# Side-chain changes in a nanobody against a Liberibacter lysozyme

The target was a lysozyme from Candidatus Liberibacter solanacearum, and the sequence used may represent a single domain of the protein. The site was a helical surface on which hydrophobic side chains lay among polar and charged ones.

Target sequence: MAITEQQADDLLKWDVSKCLSQVFTVSPILIHAGENRISAIGDFVFNFGIGRYRASALRKCVDAEDWVTASHEIRKWVFAGGKKLNGLVLRGEVEAELLLKN

Starting nanobody (VHH) sequence: EVQLLESGGGEVQPGGSLRLSCAASGFTLSDYIASWYRQAPGKQREWVSTILLNGRTFYAESVKGRFTISRDNAKNTLYLQMSSLRAEDTAVYYCATFLIKLIGGRFVFVAQYWGQGTLVTVKP

Predicted complex (target, then binder):
Amino acid sequence: MAITEQQADDLLKWDVSKCLSQVFTVSPILIHAGENRISAIGDFVFNFGIGRYRASALRKCVDAEDWVTASHEIRKWVFAGGKKLNGLVLRGEVEAELLLKN
Amino acid sequence: EVQLLESGGGEVQPGGSLRLSCAASGFTLSDYIASWYRQAPGKQREWVSTILLNGRTFYAESVKGRFTISRDNAKNTLYLQMSSLRAEDTAVYYCATFLIKLIGGRFVFVAQYWGQGTLVTVKP
């Protein structure tokens, strides 16, 4: 089934909106923590799911606004299926940098 | 041309009500995260309320139960219904909108628009 470019863009907006709704429900502090921090945690949840975020040490650091410790915790998430993946390492480095930007 | 234009500010007695409007032009408001902020004289700007694309709403603790954010997509307008107003609510109120896209597998803020503000004065 073919869809238009506009229809594809609308589907992505919906997925982003759903992810952000989950993030803001779990960590309301993020609503006004700034664009970089919202992007970092949104990215994380998009990759690993809200369930893993909710249960994580990362979430506790975010809720405490401890961005330095949050940056260290987010870098730890580099495994999928028991394997360290270079793509997840790169993701974590970028997200860690975003958490420390003002 | 992209524009956010706030209106509805004015003077009100304590316990009174006001409804602020923020008319958006040049973009579709419902595609954006929309928020109200306020800045009292001599203070830093503070977050008041946010409405997400899916209609979920969030409020600062200081305004919960008294303020209601809403959006009318047909009119491309954001609202803030304020009730039980207090002297400490006196501020310039700003609406702001934020567009986030998924680009290269990453969440990216691609646009941010702010209005010029509308003054709310709650008389002592």

Residues are numbered sequentially along each chain, without an antibody numbering scheme. Every structure and every effect on binding described here was computed, and none was measured experimentally.

In the starting model, the binder's CDR3 covered a patch formed by target Val16, Cys19, Leu20, Gly42 and Phe46, and extended to Glu35, Ile38 and Asp43. CDR2 lay along target Ser17, Ser21, Phe24 and Thr25. Framework Trp47 rested against target Ile31 and His32, while Asp31 in CDR1 formed a salt bridge with target Lys13. Each mutant was compared with the parent sequence, meaning the best design at that point, and its changes were kept only if it did better.

1. Phe107Ser, in CDR3, sent computed binding sharply down. The phenylalanine had lain against target Val16, Cys19, Leu20, Ser39, Gly42, Asp43 and Phe46, with a backbone hydrogen bond to Ser39. With serine there, the complex could not be modelled reliably. A small polar side chain probably could not cover this broad, largely nonpolar patch.

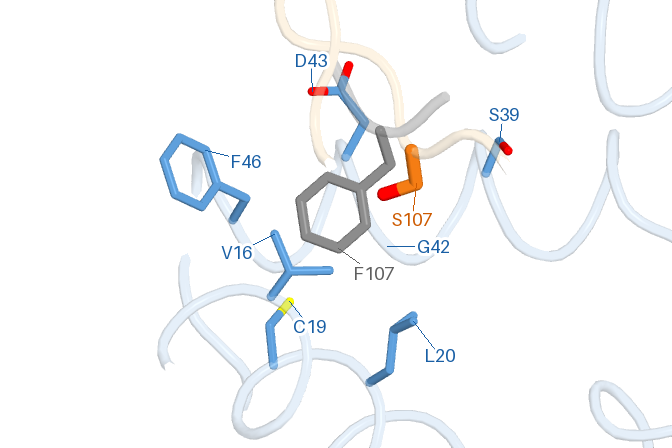
Phe107Ser is shown with the old side chain in gray, the new one in orange, and target residues including Val16, Leu20 and Phe46 in blue. The close-ups each come from a single predicted structure, whose polar contacts are dashed; a bond that most other predictions lack is treated as absent in the text.

2. With Leu53Val, in CDR2, predicted affinity rose. Leucine had rested against target Ser17, and valine kept that contact while adding a backbone hydrogen bond to the same residue. The more compact side chain may have let the loop settle closer to the helix. This mutant became the parent sequence.

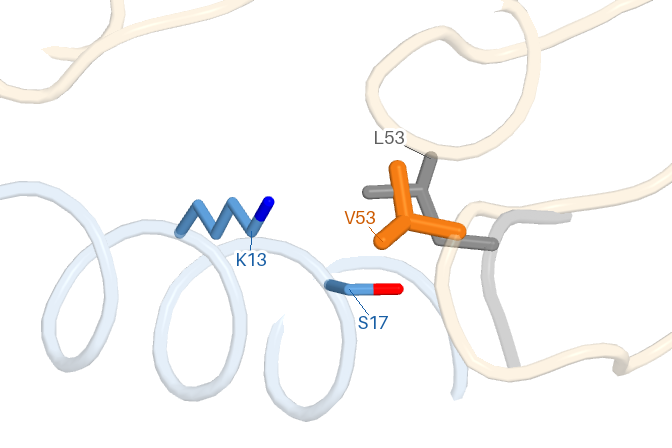
Leu53Val is shown beside target Lys13 and Ser17.

3. The CDR3 change Val108Ile left computed binding about where it was. Neither residue made a consistent contact with the target, so the extra carbon apparently had little to act on. Elsewhere, binder Val53 stopped packing against target Ser17, at no evident cost. Val108 stayed.

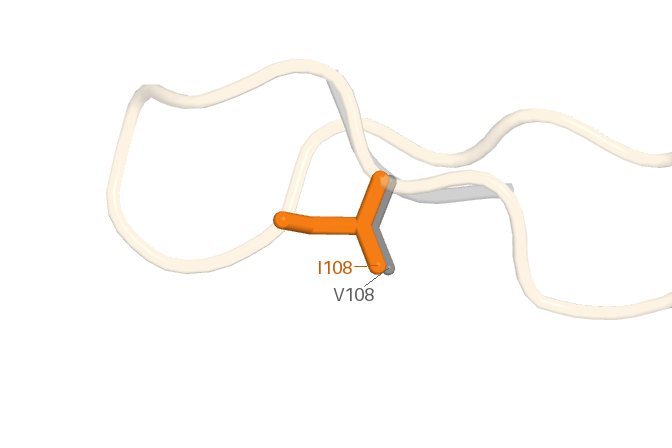
Val108Ile is shown with no target residue near enough to be drawn.

4. Phe58Met, in CDR2, underperformed the parent sequence by a wide margin in silico. The ring had contacted target Phe24, Thr25 and Ile31, and the mutant gave no dependable binding orientation. Methionine is also hydrophobic, which suggests that this surface needed the flat, rigid shape of the ring as well as its nonpolar character.

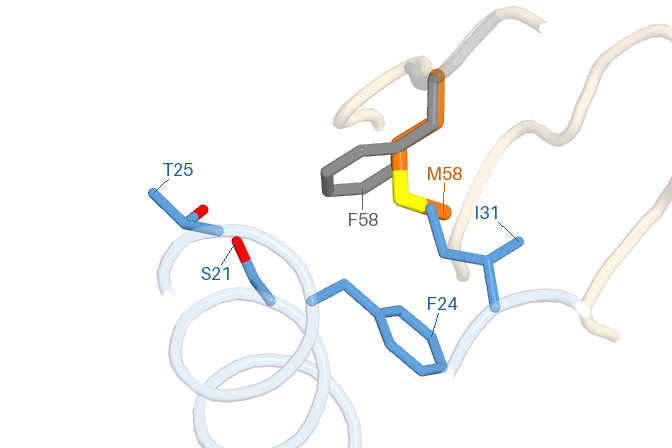
Phe58Met is laid onto the parent's pose, near target Ser21, Phe24, Thr25 and Ile31.

5. Ile33Arg in CDR1 was combined with Phe58Gly in CDR2, and predicted affinity fell steeply. Ile33 had only grazed target Leu20, whereas Phe58 had covered target Phe24, Thr25 and Ile31. No trustworthy complex emerged. Losing the ring was a plausible cause, given the methionine result, but a charged arginine near Leu20 could also have contributed.

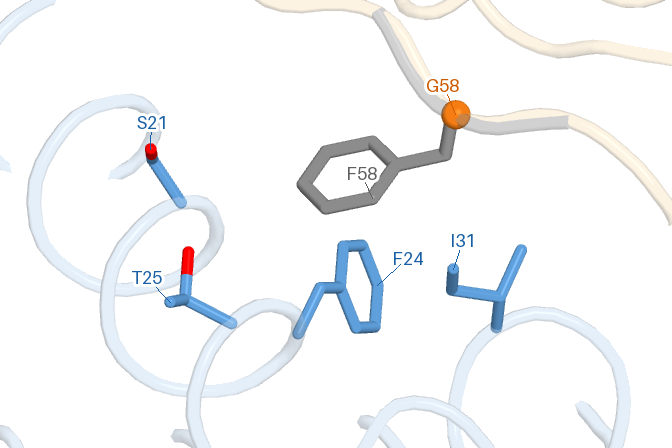
Phe58Gly is superimposed on the parent's pose, with target Ser21, Phe24, Thr25 and Ile31.

6. Ala34Ser, in CDR1, made no appreciable difference to predicted affinity. Neither alanine nor serine engaged the target steadily, so the added hydroxyl seemed to have no partner across the interface. The change was not kept.

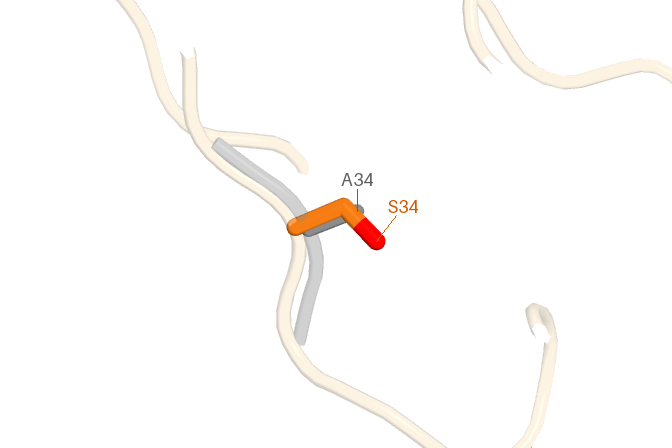
Ala34Ser appears without target residues, none being close enough to draw.

7. In silico, the CDR3 mutant Phe107Met performed about as well as the parent sequence. Methionine still lay against target Val16, Cys19, Leu20, Gly42 and Phe46. It kept the backbone hydrogen bond to Ser39, but lost the packing on that residue and the parent's backbone bond to Asp43. Binder Leu102 gained a contact with target Val16. Unlike serine, a long nonpolar side chain could apparently fill this patch, even without a ring. As there was no gain, Phe107 remained.

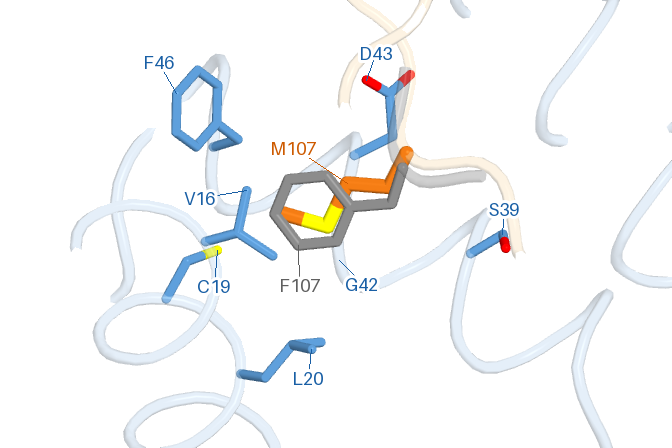
Phe107Met is shown among target Val16, Cys19, Leu20, Ser39, Gly42, Asp43 and Phe46.

8. When Ile33His in CDR1 was paired with Arg56Trp in CDR2, computed binding went far down. Arg56 had formed hydrogen bonds with target Ser21 and Thr25, and Ile33 had lightly brushed target Leu20. The mutant could not be placed on the target with confidence. A bulky indole may have crowded the helix, or histidine may have fitted poorly near Leu20, but the two effects could not be separated.

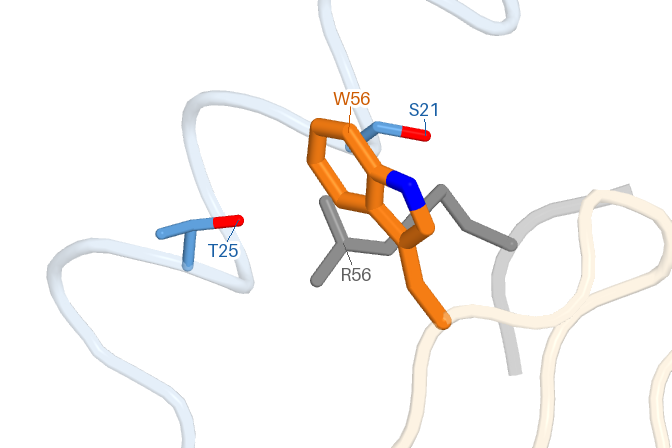
Arg56Trp is shown next to target Ser21 and Thr25.

9. Predicted affinity held roughly steady with Val53Pro, in CDR2. Proline packed against target Ser17 but lacked valine's backbone hydrogen bond. That bond was therefore unlikely to be the whole reason for valine's advantage over leucine, and compactness, which proline shares, fitted the results better. The parent sequence kept Val53.

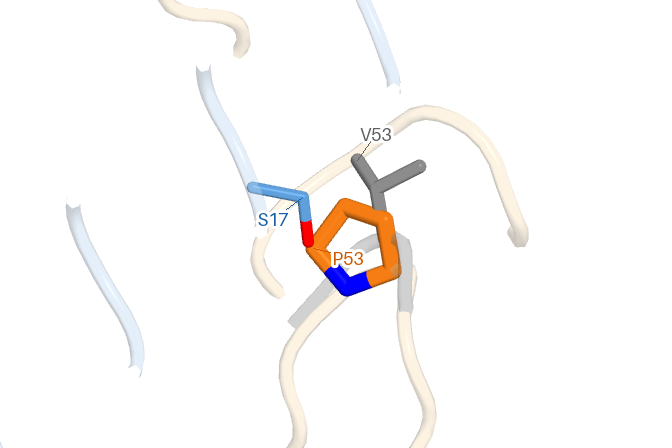
Val53Pro is shown against target Ser17.

10. The double mutant Leu52Asn and Phe107Met, in CDR2 and CDR3, underperformed in silico. Leu52 had packed against target Ser21 and Phe24, but asparagine only skimmed Trp14 and Ser17, and the nanobody shifted. Met107 did not retain the contacts with target Leu20 and Phe46, binder Asp31 lost its salt bridge, and binder Trp47 moved from target Ile31 and His32 to Ser21. New contacts from binder Ile33 and Tyr37 did not compensate. Because Phe107Met alone had been neutral, the polar residue at position 52 was the likely cause, by itself or together with the methionine.

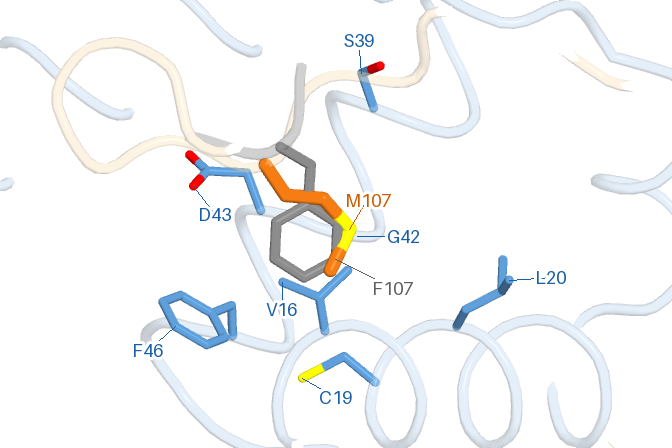
Phe107Met in the double mutant is shown with target residues including Val16, Cys19, Gly42 and Asp43.

11. Computed binding went up with Arg56Val, in CDR2. Arginine's hydrogen bonds to target Ser21 and Thr25 gave way to simple packing against Ser21. Exposed hydrogen bonds compete with water, and holding a long flexible side chain still has a cost, so a small nonpolar contact may have been the better bargain. The parent sequence now carried both Val53 and Val56.

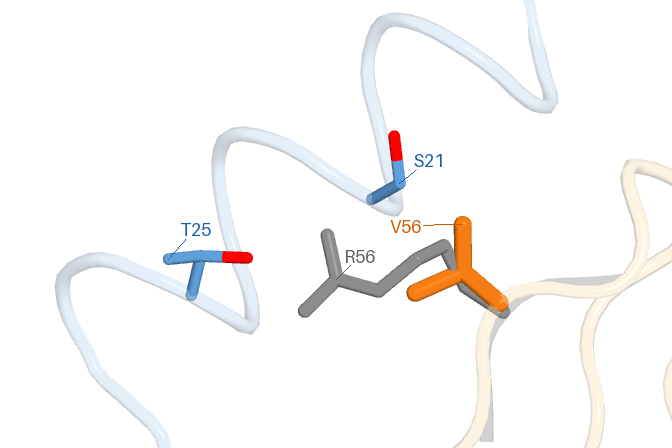
Arg56Val is shown alongside target Ser21 and Thr25.

12. Gly105Tyr, in CDR3, lowered predicted affinity. Like glycine, tyrosine made only marginal contact with target Asp43, while a hydrogen bond in the parent between binder Gln112 and target Glu35 disappeared. Glycine allows backbone shapes that other residues resist, so the ring may have disturbed the loop without adding useful packing.

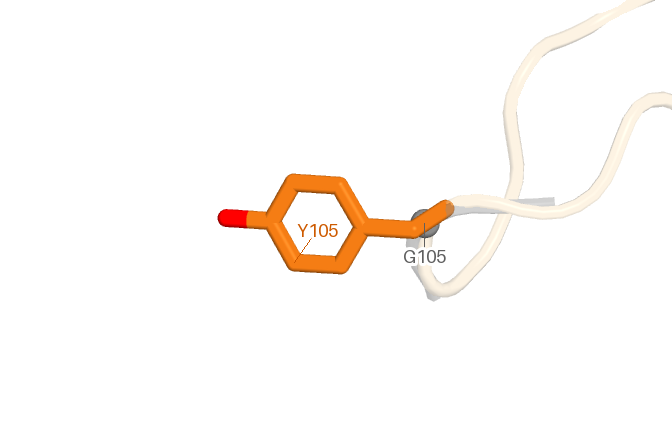
Gly105Tyr is shown with no target residue within drawing distance.

13. Two CDR3 changes, Phe107Tyr and Phe109His, together brought a large fall in computed binding. Phe107 had filled the patch around target Val16, Leu20 and Phe46, and Phe109 had lain against target Glu35 and Ile38. The mutant yielded no reliable arrangement of the two proteins. Both changes put polar groups on packing side chains, where shedding water may have been costly, but neither was tested alone.

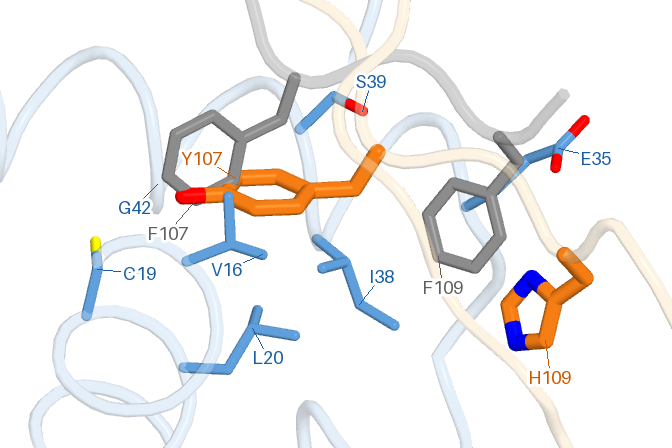
Phe107Tyr and Phe109His are shown with target residues including Val16, Leu20, Glu35 and Ile38.

14. Predicted affinity fell with Gly105Phe, in CDR3. The new ring scarcely reached target Asp43. Binder Phe109 gained a backbone hydrogen bond to target Glu35, but the bonds from binder Phe107 to Asp43 and from binder Gln112 to Glu35 were lost. Since phenylalanine and tyrosine fared alike, bulk or the loss of glycine's flexibility was a likelier problem than the tyrosine hydroxyl.

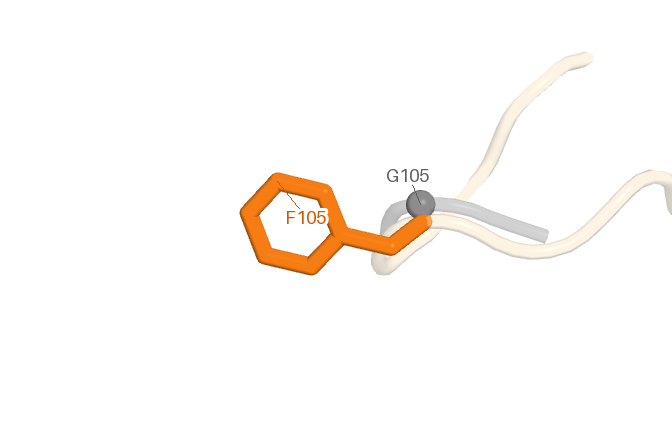
Gly105Phe is shown with no target residue close enough to appear.

15. Val53Leu, which restored the starting residue in CDR2, drove computed binding down heavily. In this parent sequence, valine touched both Lys13 and Ser17 of the target. Leucine touched only Ser17, and neighbouring binder Asn54 lost its own packing there. This again pointed to a preference for a compact residue, although the contacts did not fully explain why the loss exceeded the earlier gain.

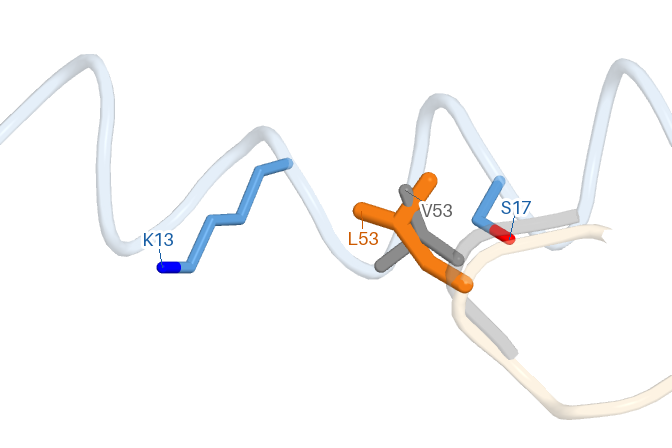
Val53Leu is shown near target Lys13 and Ser17.

16. The CDR2 mutant Leu52Ile fell short of the parent sequence in silico. Leucine had reached target Leu20, Ser21 and Phe24. Isoleucine missed Leu20, and binder Val56 lost its contact with Ser21. The two side chains are equal in size, so branching closer to the backbone probably spoiled the fit.

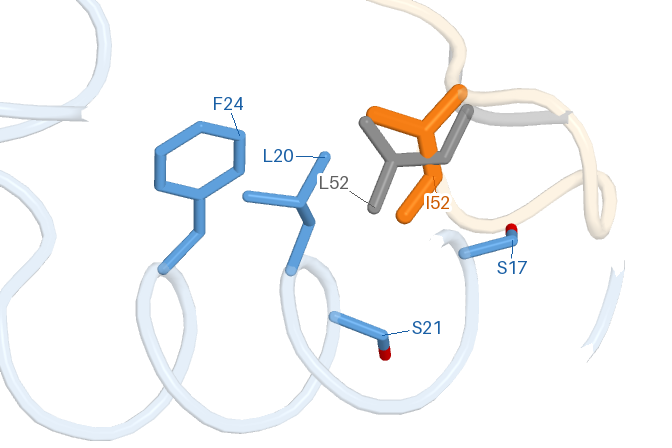
Leu52Ile is shown with target Ser17, Leu20, Ser21 and Phe24.

17. Phe98Ser and Gln112Ser, both in CDR3, together outperformed the parent sequence in silico. Position 98 only grazed target Glu35 before and after, and Ser112 formed a hydrogen bond to Glu35 as glutamine had. These contacts did not explain the gain, and neither change could be credited alone. Both were kept.

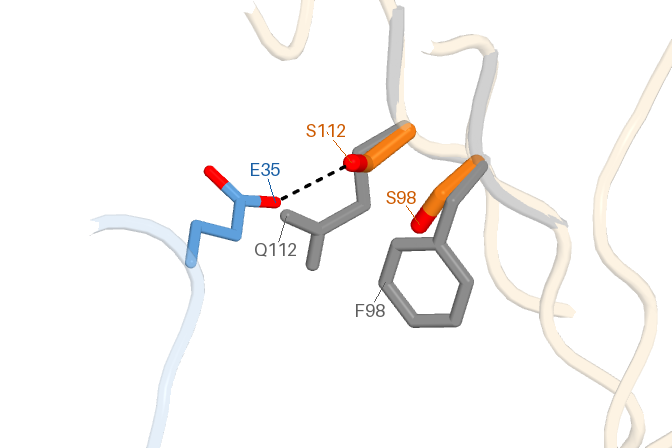
Gln112Ser and Phe98Ser are shown with target Glu35.

The best design in the series carried Leu53Val, Arg56Val, Phe98Ser and Gln112Ser. Its predicted binding was far better than that of the starting nanobody, and its interface was modelled with confidence.

Final sequence: EVQLLESGGGEVQPGGSLRLSCAASGFTLSDYIASWYRQAPGKQREWVSTILVNGVTFYAESVKGRFTISRDNAKNTLYLQMSSLRAEDTAVYYCATSLIKLIGGRFVFVASYWGQGTLVTVKP

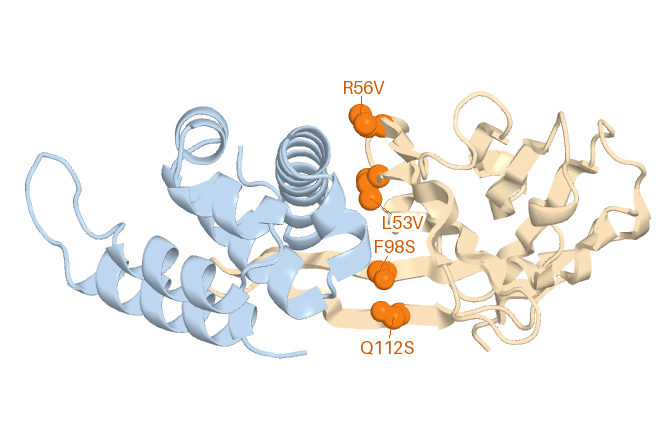
The whole final complex is shown with the target in pale blue, the binder in pale orange, and side chains that differ from the start as orange spheres.

For this target, the predictions favored two hydrophobic anchors. Binder position 107 needed a large nonpolar side chain over target Val16, Cys19, Leu20, Gly42 and Phe46, and either phenylalanine or methionine served. Around target Phe24, shape appeared to matter more, with phenylalanine preferred over methionine at binder position 58 and leucine over isoleucine at 52. Along target Ser17 and Ser21, compact residues did best: valine or proline at 53, and valine at 56.

Other contacts surrounded these anchors in the final model, although none was tested in isolation. Binder Asp31 paired with target Lys13, Trp47 covered Ile31 and His32, and Asn54 bonded to Ser17. In CDR3, Leu102 met target Phe46, Arg106 lay against Asp43 and Val94, and Phe109 against Glu35 and Ile38. Serines at binder positions 98 and 112 were favored as a pair near target Glu35.

The predictions argued against a small polar residue at 107, losing the ring at 58, leucine at 53, and aromatic replacements for Gly105. Less directly, the double mutants also argued against adding polar groups where the binder met the target's hydrophobic patches.